Target, a phage tail assembly chaperone protein: MFKINQAPTFTRDVSIQIPDGEGFTEAELKTTFRAMPISEADGFDLSTGSGTLDFLKAVVVSFDNLVDDDDNPVPSTPEQISQELDKAYIRLGLVSGYFKGLHKGTLGN

Starting binder, a nanobody: QVQLVESGGGLVQAGGSLRLSCAASGFTFIILAMAWYRQAPGKEREWVAAIILVLDTTKYADSVKGRFTISRDNAKNTVYLQMNSLKPEDTAVYYCYVLSVDEYWGQGTQVTVSA

Predicted complex (target, then binder):
């Protein structure tokens, strides 16, 4: 049996390109996402910053490895999630991490 | 230094075709999307077409569906807009747009379609 009304989540170690001088360093942001049907994802304008933000607000459930400057765990509250999503470089990595593997299809065109 | 270099604009008779190009260079971050916008005199800038790289999909405004095709060179960050069956109402400045760590805009290229 396969239940048709599931609302599953999935967790990924998302690679974030953190701006650093003329380039970036990489860090992993462990993110739990709500799995959204592709037809619903198409309702967000992923070609714009604002559409990308709205999409991520809909699918990000938690960040699971946040720490402060002293490496103390930071809770993934709604406020903390909102603060991280305000950062464009985090949104960039999160969208890419959500759709992992989509660039293979683009190269296949 | 990020650069967007547009080319291919010009004057064409109605029913004709033009191909716009936008070469994106200097990007060190991944690119989420590439798009074309246009602005006619006295009107708001409007979206024309986009490639959503993370979805491997293209999208078009209703006014250009079936006439315009957006595409990308797989080997480089160059986006194209093939414009067929051009109409006088397609007359506008066309802008290249790239979504990466920030939103980047080209300087625009004029397309003029004469009756």
């Amino acid at each position: 049996m396969f239940k048709i009304n599931q609302a599953p989540t999935f967790t990924r170690d998302v690679s974030i390109q953190i701006p650093d001088g003329e380039g970036f360093t990489e860090a992993e942001l462990k993110t739990t996402f709500r799995a959204m049907p592709i037809s619903e994802a198409d309702g967000f304008d992923l070609s714009t910053g604002s559409g990308t933000l709205d999409f991520l607000k809909a699918v990000v459930v938690s960040f699971d490895n946040l720490v402060d400057d002293d490496d103390n765990p930071v809770p993934s509250t709604p406020e903390q999630i909102s603060q991280e999503l305000d950062k464009a470089y985090i949104r960039l990595g999160l969208v890419s991490g959500y759709f992992k593997g989509l660039h293979k299809g683009t190269l296949g065109n | 230094q990020v650069q967007l270099v547009e080319s291919g604009g010009g004057l064409v008779q109605a029913g004709g075709s033009l191909r716009l190009s936008c070469a994106a260079s200097g990007f060190t971050f991944i690119i989420l999307a590439m798009a074309w916008y246009r602005q006619a005199p006295g009107k708001e800038r409007e979206w024309v077409a986009a490639i959503i790289l993370v979805l491997d999909t293209t999208k078009y405004a209703d006014s250009v569906k079936g006439r315009f095709t957006i595409s990308r060179d797989n080997a480089k960050n160059t986006v194209y807009l093939q414009m067929n069956s051009l109409k006088p109402e397609d007359t506008a400045v066309y802008y290249c747009y790239v979504l990466s760590v920030d939103e980047y805009w080209g300087q625009g290229t004029q397309v003029t379609v004469s009756a």

The site combines a largely hydrophobic helical face of the target (Tyr89, Leu92, Val95, Phe99), strand residues (Gln17, Pro19, Phe24) and a loop running through Leu46, Ser47 and Thr48. The binder meets it with all three recognition loops, CDR1, CDR2 and CDR3.

All structures and binding effects described here come from computational prediction, not from experiment. Residues are numbered sequentially along each chain, not by an antibody scheme. Each trial mutates the parent sequence, meaning the best binder so far, and is compared with it.

## Trial 1: T57R

T57R is predicted to bind about as well as the parent sequence. The binder's Thr57, in CDR2, has no stable contact with the target, whereas arginine forms a salt bridge with target Asp42. Desolvating the charges and ordering a long side chain may offset that attraction. The mutation is not kept.

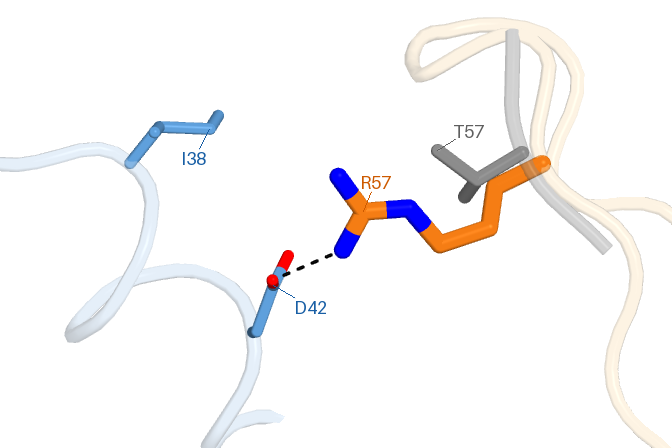
T57R beside target Ile38 and Asp42, with the old side chain in gray, the new one in orange and target residues in blue. Throughout, dashed lines are the polar contacts of just the one model drawn; the discussion ignores those that don't recur across predictions.

## Trial 2: L32Q

The L32Q variant is expected to bind the target better. In CDR1, leucine rests against target Leu92 and Val95. Glutamine keeps the Val95 contact and adds hydrogen bonds to target Thr52 and the backbone of Leu46. Its amide probably satisfies polar groups bordering the hydrophobic face, which leucine cannot do. L32Q is carried forward.

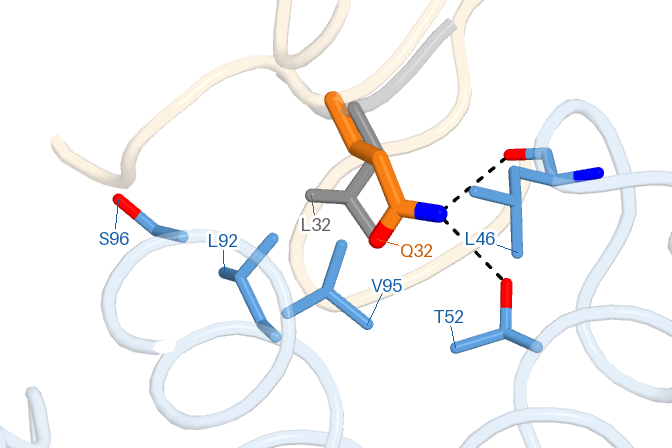
L32Q among target Leu46, Thr52, Leu92 and Val95.

## Trial 3: I30R

In the model, the binder with I30R underperforms the parent sequence by a wide margin. Its CDR1 residue Ile30 lies against target Gln17 and Leu92 and makes a backbone hydrogen bond to Gln17. Arginine retains only the Leu92 contact. Since a backbone bond disappears too, the compact isoleucine may help position the loop. Ile30 stays.

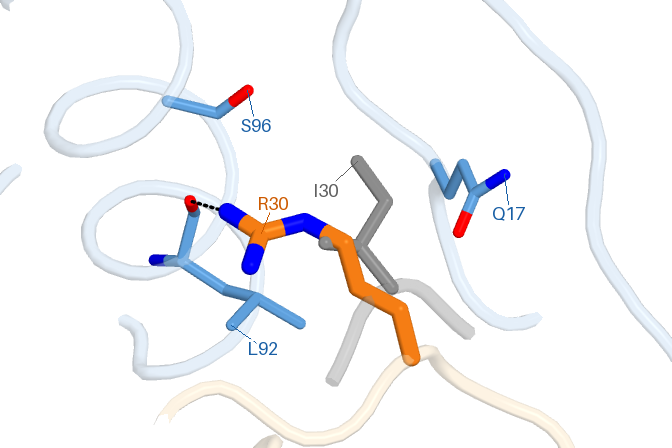
I30R near target Gln17, Leu92 and Ser96.

## Trial 4: F29N

Were the binder to take on F29N, the predicted result would be weaker binding. Its Phe29, also in CDR1, nestles among target Gln17, Pro19, Phe24 and Leu92. Asparagine exchanges all that packing for a hydrogen bond to Gln17, apparently poor compensation for a buried aromatic ring. Phe29 is retained.

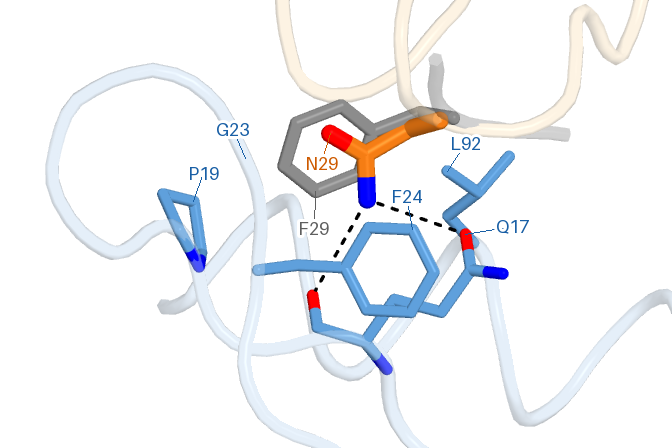
F29N with target Gln17, Pro19, Phe24 and Leu92.

## Trial 5: Q32Y

Q32Y is predicted to bind far more loosely than the parent sequence. The variant yields no reliable complex, so its contacts cannot be read. A rigid tyrosine ring may be too bulky for the space where glutamine reaches target Leu46, Thr52 and Val95. The binder keeps Gln32.

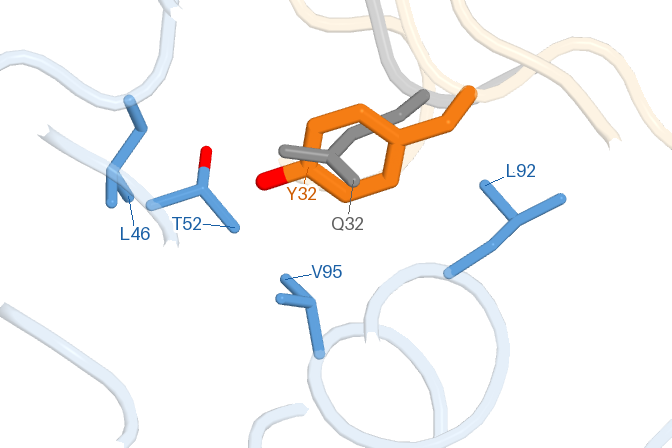
Q32Y with target Leu46, Thr52, Leu92 and Val95.

## Trial 6: I52S

The I52S variant is expected to be less able to bind. Ile52, in the binder's CDR2, covers target Leu46 and Ser47, while serine makes no lasting contact. It is probably too short and polar to cover this part of the target loop. The mutation is dropped.

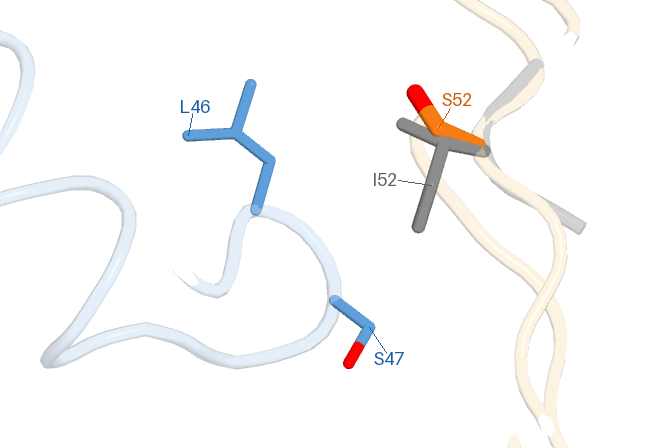
I52S opposite target Leu46 and Ser47.

## Trial 7: L55A and T57R

The binder with L55A and T57R is computed to outbind the parent sequence. Alanine preserves leucine's contact with target Phe99, and arginine again pairs with target Asp42. T57R alone made no clear difference on the starting sequence, which hints that the smaller residue 55 matters. L55A is not tested alone, however, and the two may cooperate. Both CDR2 mutations are carried forward.

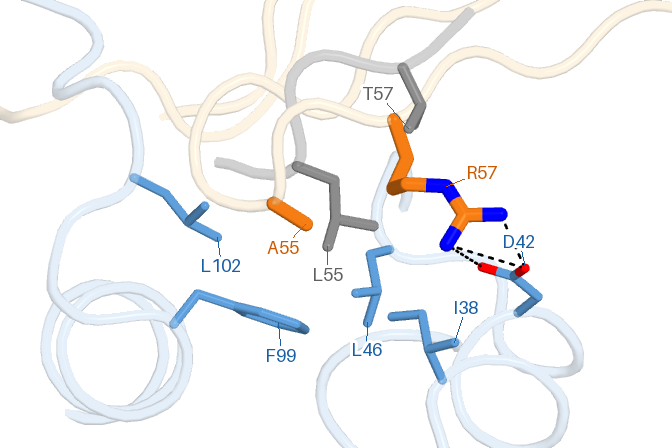
L55A and T57R with target Ile38, Asp42, Leu46 and Phe99.

## Trial 8: Q32L

Reverting through Q32L would bring a predicted loss of binding. Leucine touches target Leu92 and Val95 but gives up the hydrogen bonds to Leu46 and Thr52, and the binder's Val54 loses contact with target Val95. This agrees with trial 2 and supports the value of the amide in a second background. Gln32 stays.

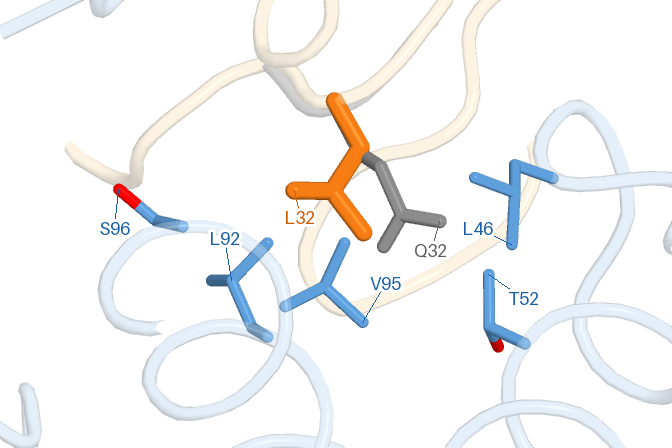
Q32L among target Leu46, Thr52, Leu92 and Val95.

## Trial 9: I52T and R57Q

Together, I52T and R57Q are predicted to bind much more weakly than the parent sequence, and the model cannot place the variant with confidence. Threonine offers less hydrophobic surface to target Leu46, and glutamine lacks the charge to form a salt bridge with target Asp42. Either change or both could be responsible, and neither is kept.

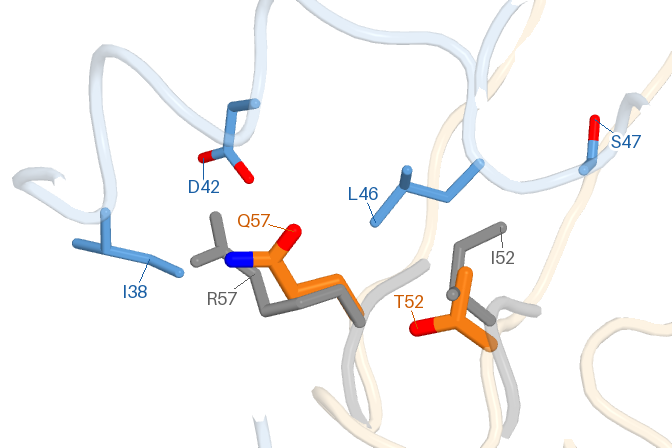
I52T and R57Q, with the variant laid onto the earlier design's pose, near target Ile38, Asp42, Leu46 and Ser47.

## Trial 10: F27W and I31Y

The variant with F27W and I31Y is expected to be far less able to bind. Neither original CDR1 residue holds a stable target contact. The new Trp27 reaches target Glu22 and Tyr31 remains unengaged, while the binder's Phe29 loses target Leu92. The larger side chains may distort CDR1, though the contacts alone hardly explain so large a drop. Both are discarded.

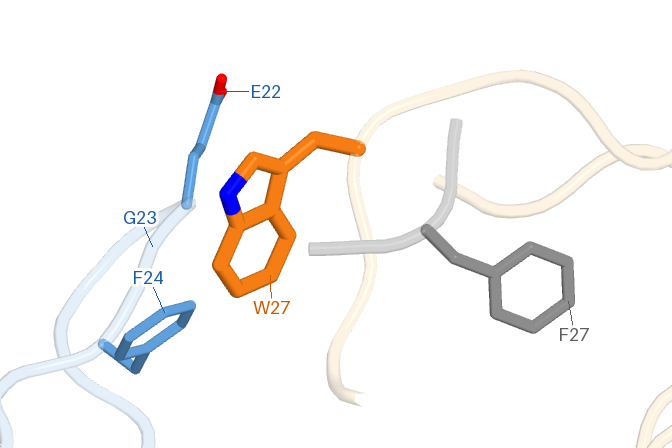
F27W, with the old binder laid onto the new pose, near target Glu22, Gly23 and Phe24.

## Trial 11: A55V

The binder with A55V falls short of the parent sequence in the prediction. Valine touches target Phe99 just as alanine does, but the neighbouring binder residue Val54 loses contact with target Ser96. The branched side chain may nudge CDR2 out of place, consistent with a preference for a small residue here. Ala55 remains.

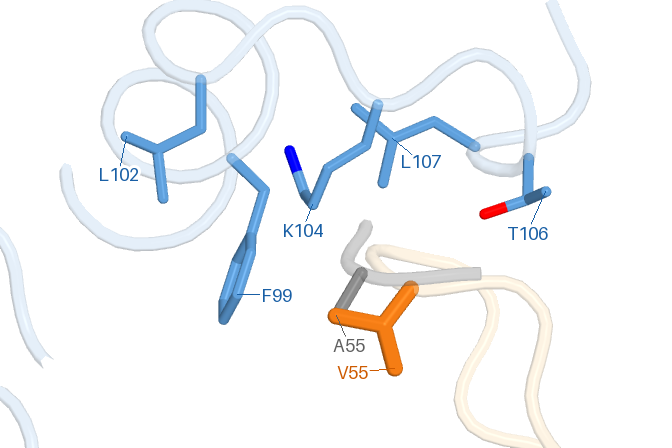
A55V near target Phe99 and Leu102.

## Trial 12: L99Y

Adopting L99Y would give a predicted improvement in binding. In CDR3, leucine contacts target Ser47 and Thr48, and tyrosine extends this to Gly49. Elsewhere, the binder's Thr28, Lys59 and Tyr97 gain contacts with target Gly23, Asp42 and Ser47 respectively, although its Val54 loses target Val95. The broad ring probably covers the loop better and helps seat the whole binder. L99Y is carried forward.

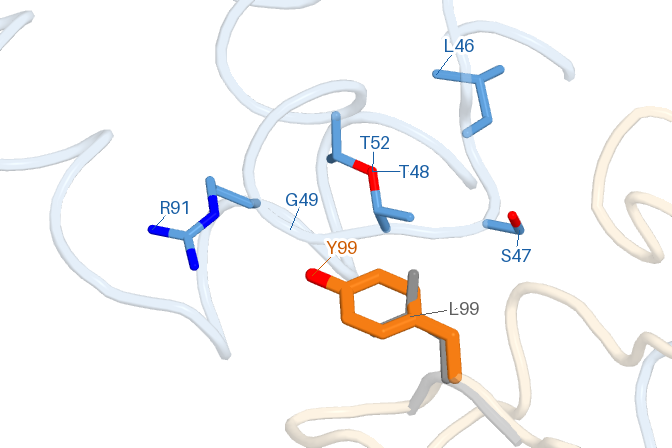
L99Y against target Ser47, Thr48 and Gly49.

## Trial 13: S100G

S100G is predicted to bind far more loosely than the parent sequence, with no dependable bound arrangement. The binder's Ser100 only grazes target Leu92, so lost contact is an unlikely explanation. Serine may instead support the shape of CDR3, which glycine would make more flexible. Ser100 is retained.

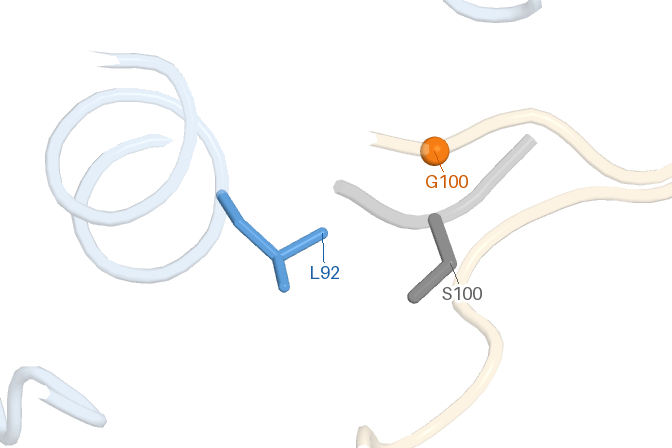
S100G, with the variant laid onto the earlier design's pose, near target Leu92.

## Trial 14: V101L

The V101L variant is expected to be about equally able to bind. In CDR3, valine touches target Tyr89, and leucine also reaches Ala88 and Leu92. Meanwhile the binder's Thr28 loses target Gly23, so the changes may cancel. Broader local packing need not improve the whole interface, and Val101 stays.

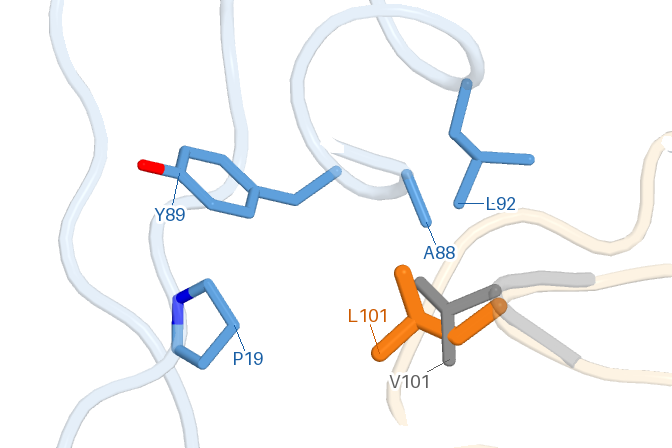
V101L against target Ala88, Tyr89 and Leu92.

## Trial 15: Y97N and S100V

The binder with Y97N and S100V is computed to underperform the parent sequence severely, and no trustworthy complex emerges. Its Tyr97 ordinarily lies against target Ser47 and hydrogen-bonds to that residue's backbone, probably beyond asparagine's reach. Valine also replaces the binder's Ser100, already shown to be sensitive, so the effects cannot be separated. Neither mutation is kept.

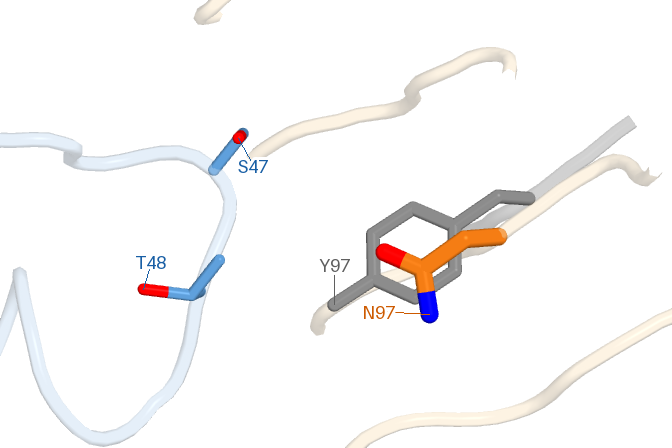
Y97N near target Ser47 and Thr48.

## Trial 16: Y99N

With Y99N, the predicted result would be a loss of binding. Asparagine touches target Ser47 and hydrogen-bonds to its backbone, but relinquishes Thr48 and Gly49. The binder's Tyr97 also stops packing against target Ser47, while its Val54 regains target Val95. As with leucine here, narrower coverage of the loop seems less effective than the ring. Tyr99 stays in the binder.

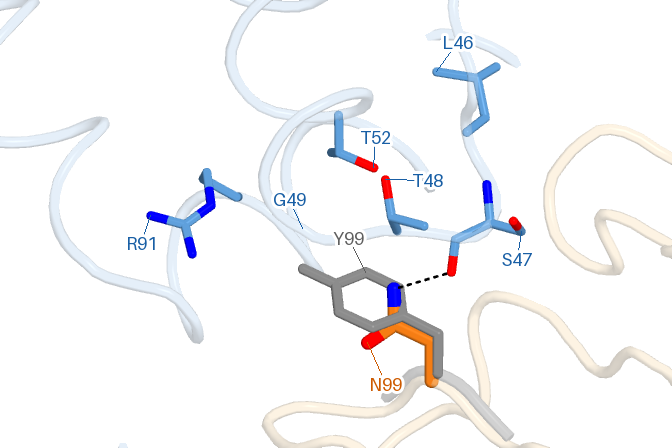
Y99N beside target Ser47, Thr48 and Gly49.

## Trial 17: F29W and S100R

F29W with S100R is predicted to bind much more weakly than the parent sequence. Tryptophan touches and hydrogen-bonds to target Gln17 but forfeits Pro19, Phe24 and Leu92, while arginine settles against Leu92. The binder shifts: its Thr28 leaves target Gly23 and Phe24, and its Ile30 loses the backbone bond to target Gln17, though its Val54 gains target Val95. Either enlarged side chain could cause the displacement. Both are set aside.

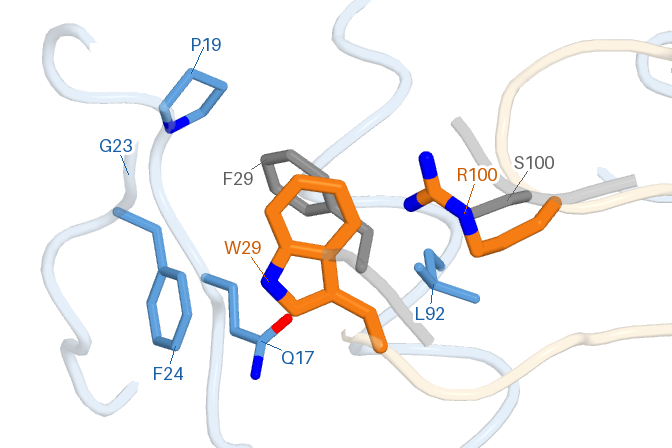
F29W and S100R with target Gln17, Pro19, Phe24 and Leu92.

## Trial 18: D56N

The D56N variant is expected to bind about as well as the parent sequence. Neither aspartate nor asparagine at this CDR2 position holds a contact with the target, so the charge seems to matter little. The binder keeps Asp56.

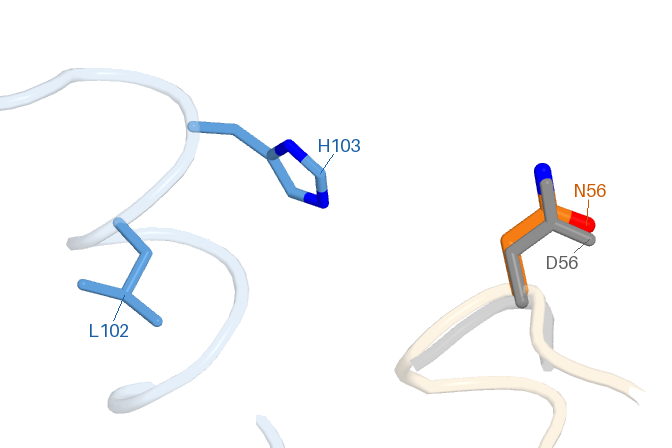
D56N near target Leu102 and His103.

## What the target wants

The best design carries L32Q, L55A, T57R and L99Y. It is predicted to bind far better than the starting binder, with a confidently modelled interface.

Final sequence: QVQLVESGGGLVQAGGSLRLSCAASGFTFIIQAMAWYRQAPGKEREWVAAIILVADRTKYADSVKGRFTISRDNAKNTVYLQMNSLKPEDTAVYYCYVYSVDEYWGQGTQVTVSA

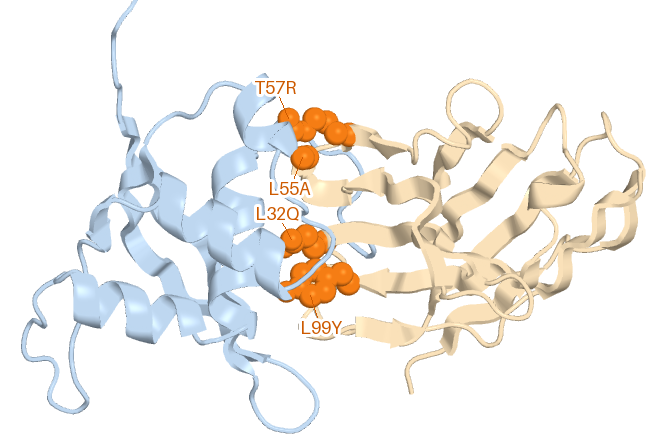
The whole final complex, with the target in pale blue, the binder in pale orange and the side chains that differ from the start as orange spheres.

In CDR1, the predictions favor hydrophobic Phe29 and Ile30 against the target's Gln17 and Leu92 region, and the amide of Gln32 linking target Thr52 and the Leu46 backbone. In CDR2, they favor hydrophobic Ile52 over target Leu46 and Ser47, and a small Ala55 beside target Phe99. The binder's Arg57 pairs with target Asp42, but shows a benefit only alongside L55A. In CDR3, they favor an aromatic Tyr99 across target Ser47 to Gly49, with Ser100 preserved. The binder's Tyr97 also engages the target loop, though its contribution is not isolated.

The predictions argue against trading broad packing at binder positions 29 or 99 for a lone hydrogen bond, and against arginine at 30, leucine or tyrosine at 32, serine at 52, valine at 55 and glycine at 100. Enlarging 27 and 31 together, or 29 and 100 together, is also disfavored, whereas conservative changes at 56 and 101 appear tolerated.